The starting design was a 64-residue, three-helix minibinder that rested its second and third helices against a bacterial BrnT family toxin.

Target sequence: MIILDIKDEKNQRQEFLEIADLIITPEILDKLIWKHNVTESEVRQVFLDKPRYRFIEKGRYMGEHLYLALGTTDAGRYLAVYFIYKKNKQALIITSRDMTENERRKYAKK

Starting binder sequence: DMAARLAEAERKVRRVRTLEEMERVNTELFRMLYDVGDDEEKIRFTAGLIIEVQAKIEAAEAAQ

Here is the predicted structure of the unmutated complex.
Amino acid sequence: MIILDIKDEKNQRQEFLEIADLIITPEILDKLIWKHNVTESEVRQVFLDKPRYRFIEKGRYMGEHLYLALGTTDAGRYLAVYFIYKKNKQALIITSRDMTENERRKYAKK
Amino acid sequence: DMAARLAEAERKVRRVRTLEEMERVNTELFRMLYDVGDDEEKIRFTAGLIIEVQAKIEAAEAAQ
Repeated sequence: MIILDIKDEKNQRQEFLEIADLIITPEILDKLIWKHNVTESEVRQVFLDKPRYRFIEKGRYMGEHLYLALGTTDAGRYLAVYFIYKKNKQALIITSRDMTENERRKYAKK
Repeated sequence: DMAARLAEAERKVRRVRTLEEMERVNTELFRMLYDVGDDEEKIRFTAGLIIEVQAKIEAAEAAQ
């Protein structure tokens, strides 16, 4: 058993979020497609395949904060998806990009 | 000048009084996300304004 590898995770606490639905506005769909070459389907795949969530910024309104979802698409693309976690457990999609090399390395480690 | 546009958007978020104004500013903020690209600092700032204006929309709708 490799317990020591688990204990070496000095800041690896993963956020747990229950997400009931994704909200993607027309403006964000345009940004994803034209600025980032990311489809709606790829974003949805990330959320369906047990992504890792990271807290980014505390919002001023209680219970709604900016998060990052790190995951992979069915084709193996590594994506980082920014979203606002709403109080009704909906994820309001803000943007997406490919993971950096550092993000991929940390993601693959776990 | 994106920084100037975001500062003006922040002032609009603080000044909106009607649901119609709040919804227009909300749409404007989502359009600005297109222009900020991958700039994480500006993404965080813009997302904060979106959270704020949507909270105002919810309060205005609850008051009706």

On helix 2, binder F30, L33 and Y34 covered a mostly helical patch around target I28 and K31. Helix 3 lay across the target's strands, with binder A47, I50 and I51 gathered around target I84. Polar links flanked this cluster: binder E40 and R44 reached target Y82 and E57, respectively, while binder Q54 and E58 both met target K86.

Every structure and binding outcome described here came from computation, not experiment. Each candidate was made by mutating the parent sequence, meaning the best binder so far, and was compared with it.

## Candidate 1: N26L/Q54D

Binder N26 had no steady contact with the target, whereas Q54 hydrogen-bonded to target K86. Mutating both decreased predicted affinity sharply, and the binder could no longer be placed reliably. The shorter aspartate may have fallen out of reach of the lysine, but the two mutations were not tested separately.

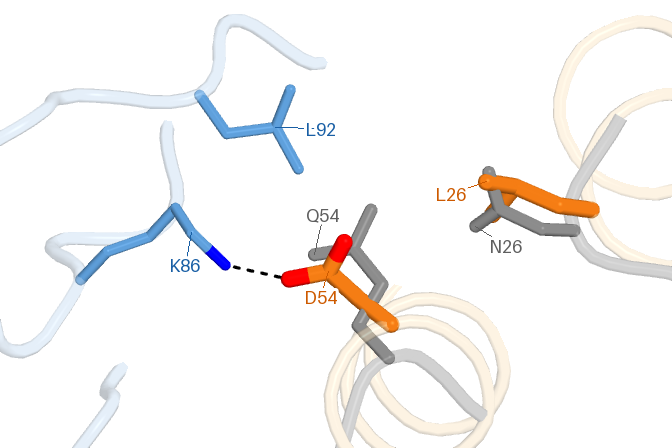
Binder Q54D and N26L with target K86 and L92; old side chains are gray, new ones orange and target residues blue. Each close-up shows one of several predicted models, with close polar atoms joined by dashes; the description keeps to bonds found in a majority of the models.

## Candidate 2: Y34G

Glycine replaced a helix 2 tyrosine that lay against target D30, K31 and K35. The result was a large decrease in predicted affinity. No dependable bound arrangement emerged, probably because glycine both removes the packing surface and makes a helix more flexible.

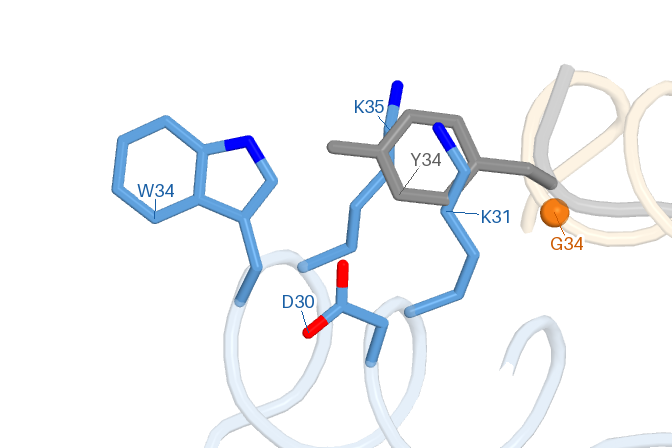
Binder Y34G beside target D30, K31, W34 and K35.

## Candidate 3: E52R

This mutation reversed the charge of a helix 3 residue with no lasting target contact. Predicted affinity decreased steeply, leaving the binding mode uncertain. The parent's contacts did not explain the loss, although repulsion from nearby target R60 was one possibility.

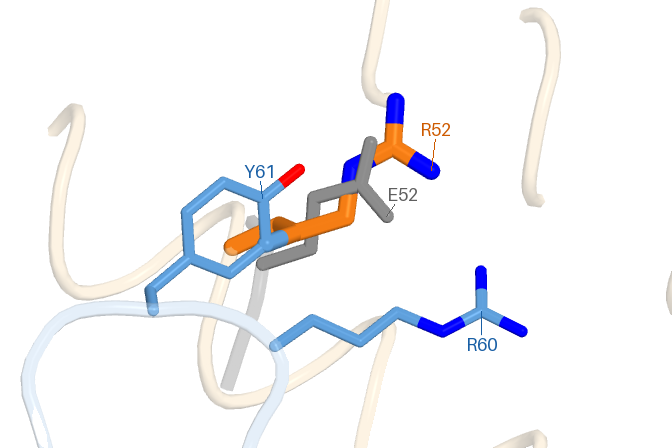
Binder E52R near target R60 and Y61.

## Candidate 4: R14P/Y34F

Binder R14, on helix 1, sat near the like-charged target R60, and binder Y34 touched target D30, K31 and K35. Together the mutations decreased predicted affinity. Phenylalanine kept the tyrosine's partners, P14 made no steady contact, and binder E52 gained a salt bridge to target R60. Proline may have disturbed helix 1, though this pair did not isolate its effect.

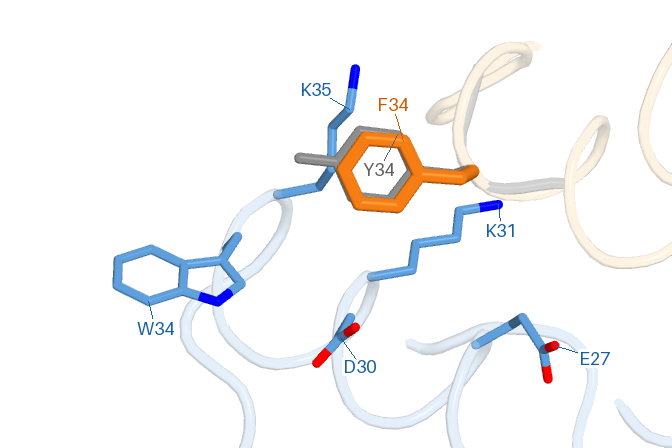
Binder Y34F with target E27, D30, K31, W34 and K35.

## Candidate 5: F30Y/Q54L

Binder F30 nestled among target T25, E27, I28 and L92, while binder Q54 hydrogen-bonded to target K86. A large decrease in predicted affinity followed, with no trustworthy model of the complex. Adding a hydroxyl to a partly nonpolar site could have been costly, as could losing the hydrogen bond, which leucine's side chain cannot make.

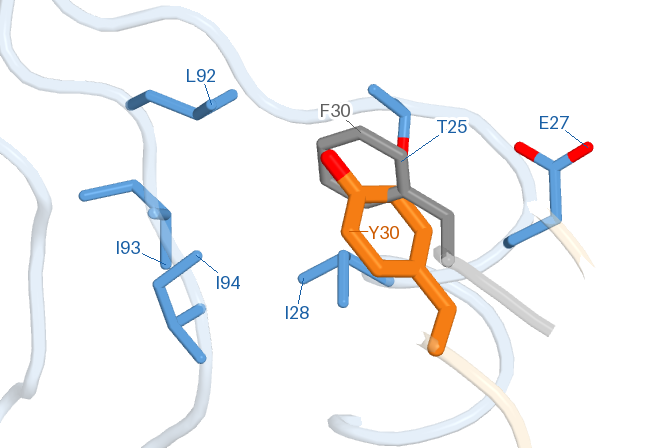
Binder F30Y among target T25, E27, I28 and L92.

## Candidate 6: I51Y

Binder I51, in the middle of helix 3, touched target E64 and I84. With tyrosine there, predicted affinity decreased. The ring retained only target I84. Elsewhere, binder R44 lost its salt bridge to target E57, and binder F30 and A55 parted from target E27 and Y61, respectively. Such scattered losses suggested that the bulky ring had shifted the binder.

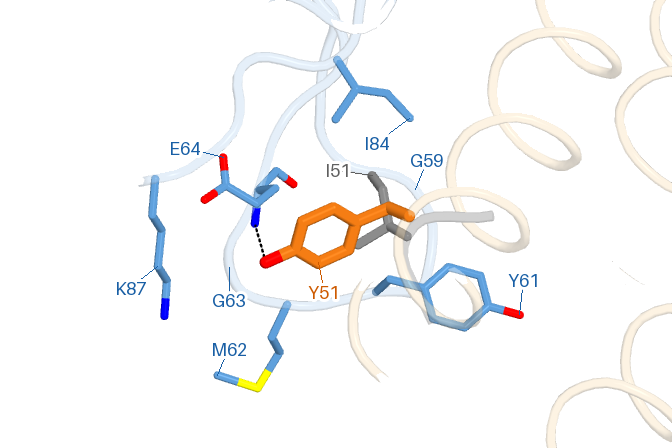
Binder I51Y with target G59, Y61, E64 and I84.

## Candidate 7: A47V

The methyl group of binder A47 fitted against target L66 and I84. Valine decreased predicted affinity greatly, and the binder's placement became unclear. The site probably had little room for a branched side chain, and valine also favors helices less than alanine does.

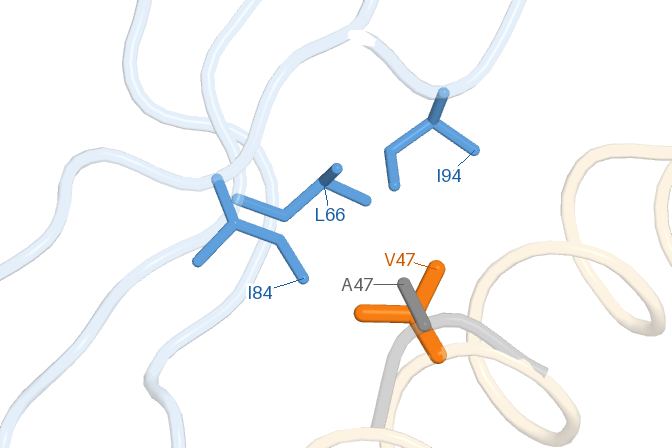
Binder A47V facing target L66, I84 and I94.

## Candidate 8: E40D

Binder E40 leaned on target Y82 and hydrogen-bonded to it. Shortening it to aspartate decreased predicted affinity. D40 kept the hydrogen bond and gained a salt bridge to target R97, but no longer packed against the tyrosine. Binder F30 and R44 also lost packing with target E27 and E57, respectively. Glutamate's extra length apparently mattered more than the new charge pair.

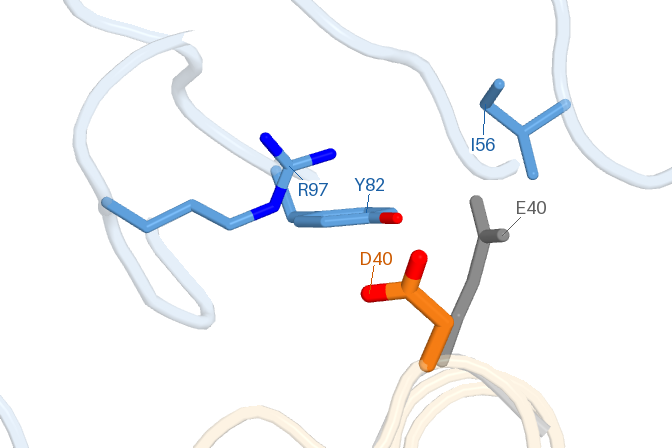
Binder E40D with target I56, Y82 and R97.

## Candidate 9: L33H/E58Q

Binder L33 touched target I28 and I94 and made a backbone hydrogen bond to target K31. Binder E58 formed a salt bridge with target K86, close to the like-charged target E64. Predicted affinity decreased for the double mutant. H33 lost target I28 but kept its other contacts, Q58 only grazed target K86, and binder I43 picked up target Y82. A polar histidine in a hydrophobic patch was a plausible cause, although either mutation could have contributed.

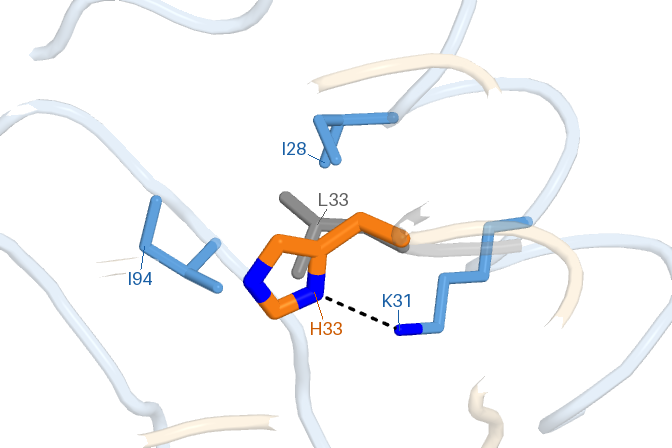
Binder L33H beside target I28, K31 and I94.

## Candidate 10: E23Q/G48R

Neither binder E23, on helix 2, nor G48, on helix 3, had a steady partner on the target. Predicted affinity increased, and this candidate became the parent sequence. R48 lay along target E57 and formed a salt bridge with it, binder I43 gained contact with target Y82, and Q23 stayed unengaged. The new charge pair and the removal of a helical glycine offered likely explanations, but neither mutation was tested alone.

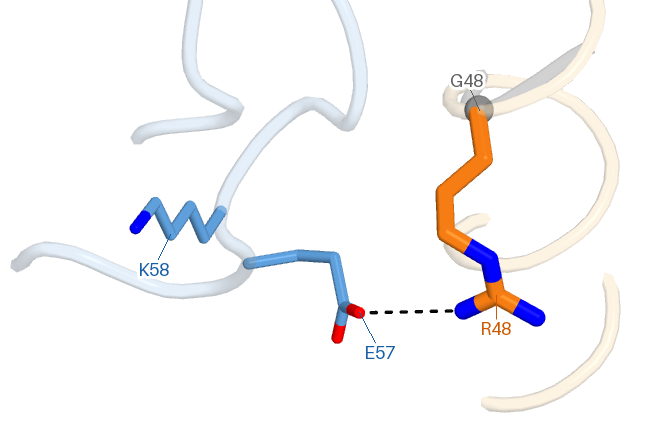
Binder G48R with target E57 and K58.

## Candidate 11: Y34G

In the new parent sequence, binder Y34 touched target D30, K31 and K35 and also made a backbone hydrogen bond to K35. Glycine again decreased predicted affinity, though less severely than before. The backbone bond survived and binder E58 gained a salt bridge to target K87, but the side-chain packing was gone. Contacts elsewhere may have cushioned that loss.

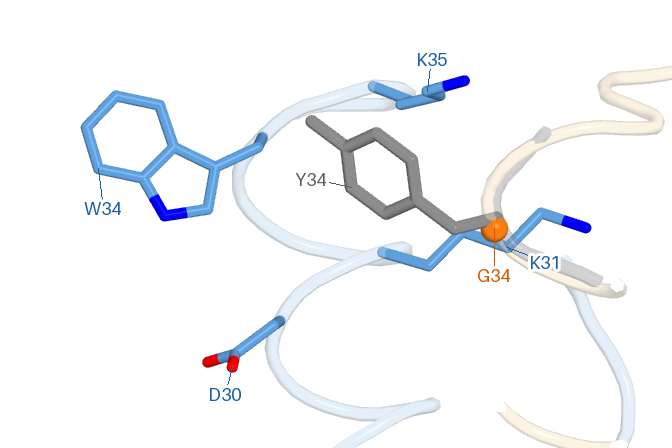
Binder Y34G with target D30, K31, W34 and K35.

## Candidate 12: F30W/E40I

Binder F30 sat among target T25, E27, I28 and L92, and binder E40 both touched and hydrogen-bonded to target Y82. Predicted affinity decreased substantially, and no clear docking position remained. Tryptophan may have been too large for its site, while isoleucine could not supply the glutamate's hydrogen bond. Their shares of the loss were unresolved.

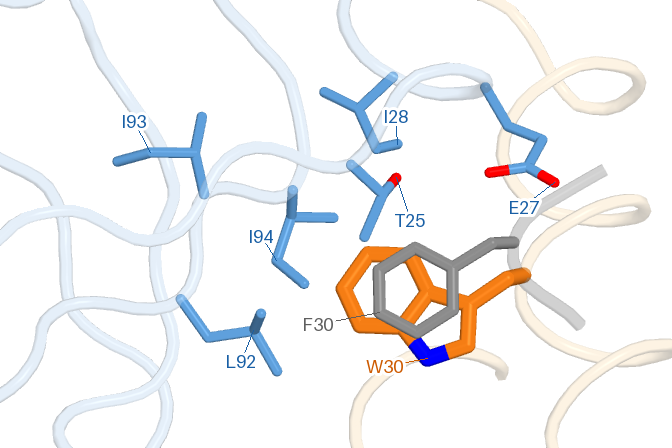
Binder F30W among target T25, E27, I28 and L92.

## Candidate 13: Y34F

This mutation removed only the hydroxyl from the binder tyrosine that rested on target D30, K31 and K35. Predicted affinity was essentially unchanged, so the parent sequence was retained. F34 kept that packing and added target W34, but lacked the backbone bond to target K35. The hydroxyl appeared dispensable, which pointed to proline as the likelier problem in candidate 4.

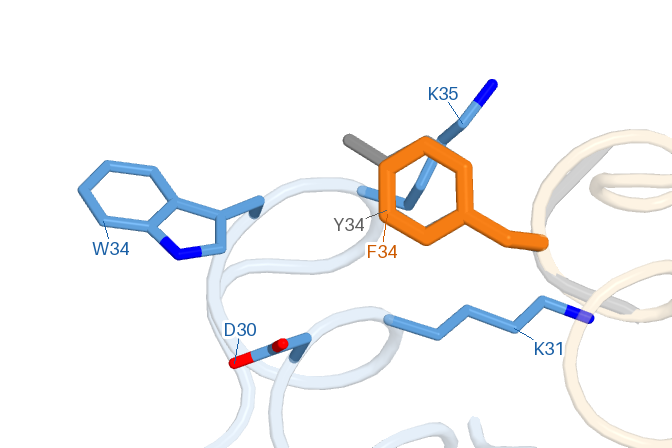
Binder Y34F beside target D30, K31, W34 and K35.

## Candidate 14: E58H

Binder E58 paired with target K86 but also sat near the negative charge of target E64. Histidine increased predicted affinity and was carried forward. H58 merely brushed target Y61, which now packed against binder I51 instead of binder E52. Relief of charge repulsion, together with this repacking, may have outweighed the lost salt bridge. Glutamine had also removed the charge in candidate 9, where L33H could have masked any benefit.

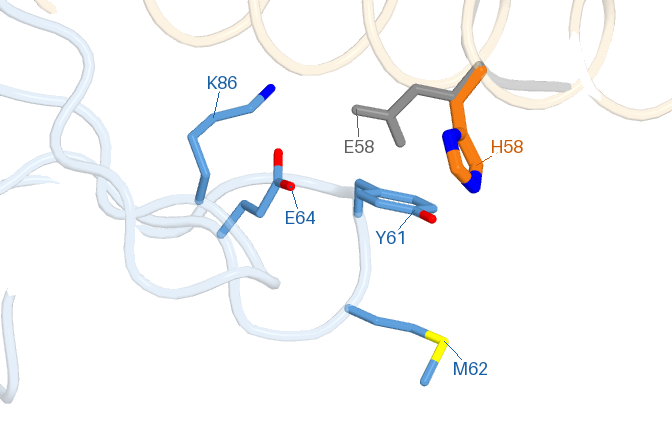
Binder E58H with target Y61, M62, E64 and K86.

## Candidate 15: Y34L

Binder Y34 still spanned target D30, K31 and K35, with a backbone bond to the last. Leucine brought an increase in predicted affinity and joined the parent sequence. L34 kept the backbone bond and the packing against target K31. On helix 3, binder E52 regained target Y61, while binder A55 and H58 reached target M62. Taken with the glycine and phenylalanine results, this suggested that the position needed a nonpolar side chain, and that one smaller than a ring let the binder settle better.

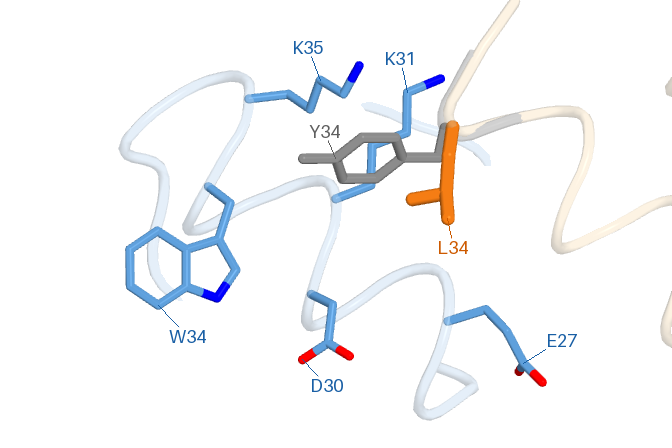
Binder Y34L with target E27, D30, K31, W34 and K35.

## Candidate 16: L33M/R48H

Binder L33 rested on target I28 and I94, with its backbone bonded to target K31, and binder R48 formed a salt bridge with target E57. Changing both caused a large decrease in predicted affinity, and the complex could not be modelled with confidence. Histidine, short and mostly neutral, probably could not maintain the salt bridge, and flexible methionine may have fitted less snugly than leucine.

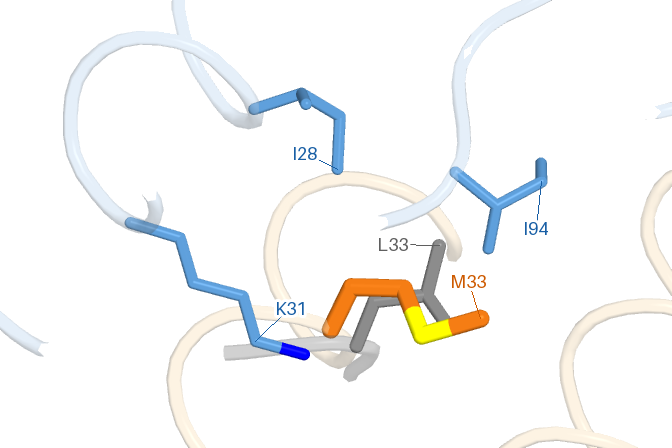
Binder L33M near target I28, K31 and I94.

## Candidate 17: R44W

Binder R44 lay across target I56 and E57, pairing its charge with the latter. With tryptophan in its place, predicted affinity decreased sharply. W44 touched target I56, L66 and Y82, and binder I43 reached target T95. Target L66 also exchanged binder A47 for I51. The added nonpolar contact apparently could not make up for the missing salt bridge and the disturbed fit around the alanine.

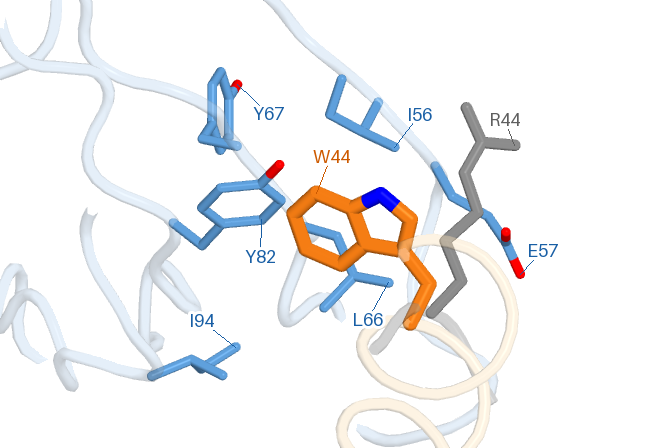
Binder R44W with target I56, E57, L66 and Y82.

## Candidate 18: D38K/E52Q

Binder D38, in the loop between helices 2 and 3, lightly contacted target H36 and R97. Binder E52 touched target Y61 and hydrogen-bonded to it. The decrease in predicted affinity was large, and the bound orientation became unreliable. Each mutation removed a negative charge near a target arginine, R97 or R60, and lysine added a positive one, so poorer electrostatics at either site was a reasonable inference.

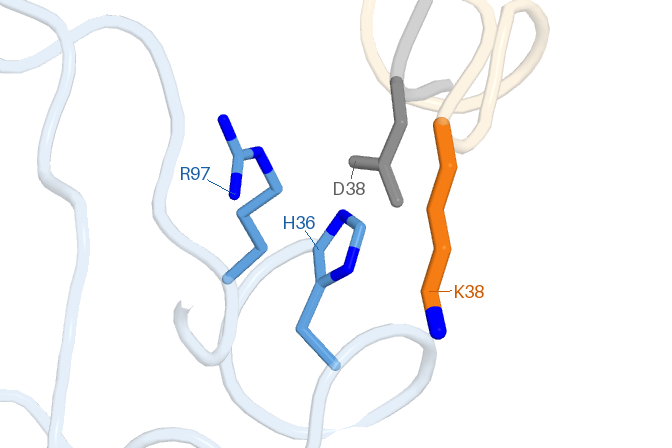
Binder D38K near target H36 and R97.

## Candidate 19: D1S/T46I

Binder D1, at the amino terminus, and T46, on helix 3, both lacked steady target contacts. Predicted affinity increased, and both mutations were kept. Neither new residue engaged the target, so the contacts did not explain the gain. Isoleucine may have steadied the binder's own fold, but its effect was not separated from that of serine.

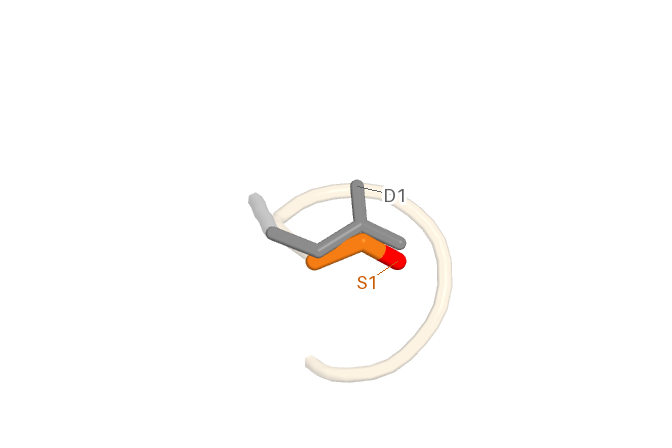
Binder D1S, with no target residue close enough to be drawn.

## The resulting design

Candidate 19 was the best overall. It carried D1S/E23Q/Y34L/T46I/G48R/E58H, had a confidently modelled interface, and showed a large increase in predicted affinity over the starting design.

Final binder sequence: SMAARLAEAERKVRRVRTLEEMQRVNTELFRMLLDVGDDEEKIRFIARLIIEVQAKIHAAEAAQ

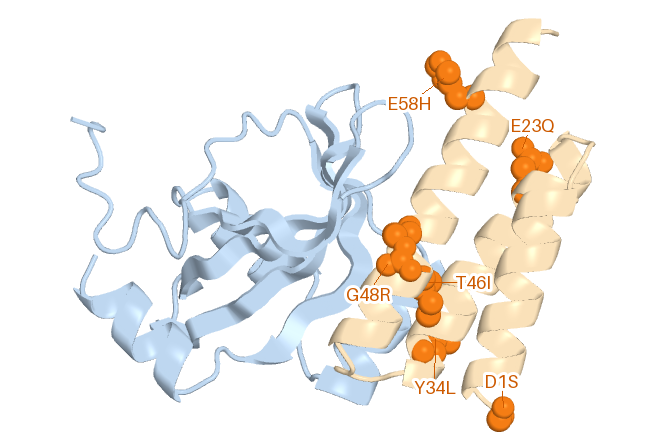
The whole final complex, with the target pale blue, the binder pale orange and side chains that differ from the start as orange spheres.

The predictions favored a closely fitted nonpolar center. On helix 2, this meant binder F30 and L33 against target I28 and its neighbors, with leucine preferred to an aromatic ring at binder position 34. On helix 3, it meant a small residue at 47 against target L66 and I84, with aliphatic I50 and I51 alongside. The case for F30 and L33 rested on their contacts and on paired mutations, and I50 was never varied.

Around that center, the favored designs matched the target's polar groups. Binder R44 and R48 paired with target E57, a full-length glutamate at 40 met target Y82, and binder E52 and Q54 hydrogen-bonded to target Y61 and K86, respectively. At binder position 58, near target E64, histidine was preferred to glutamate.

The predictions argued against extra bulk at binder positions 47 and 51, glycine at 34, a shorter acid at 40, tryptophan at 44, and positive charge at 52 or possibly 38. On this target, a new contact did not reliably raise predicted affinity when it came at the cost of the existing fit.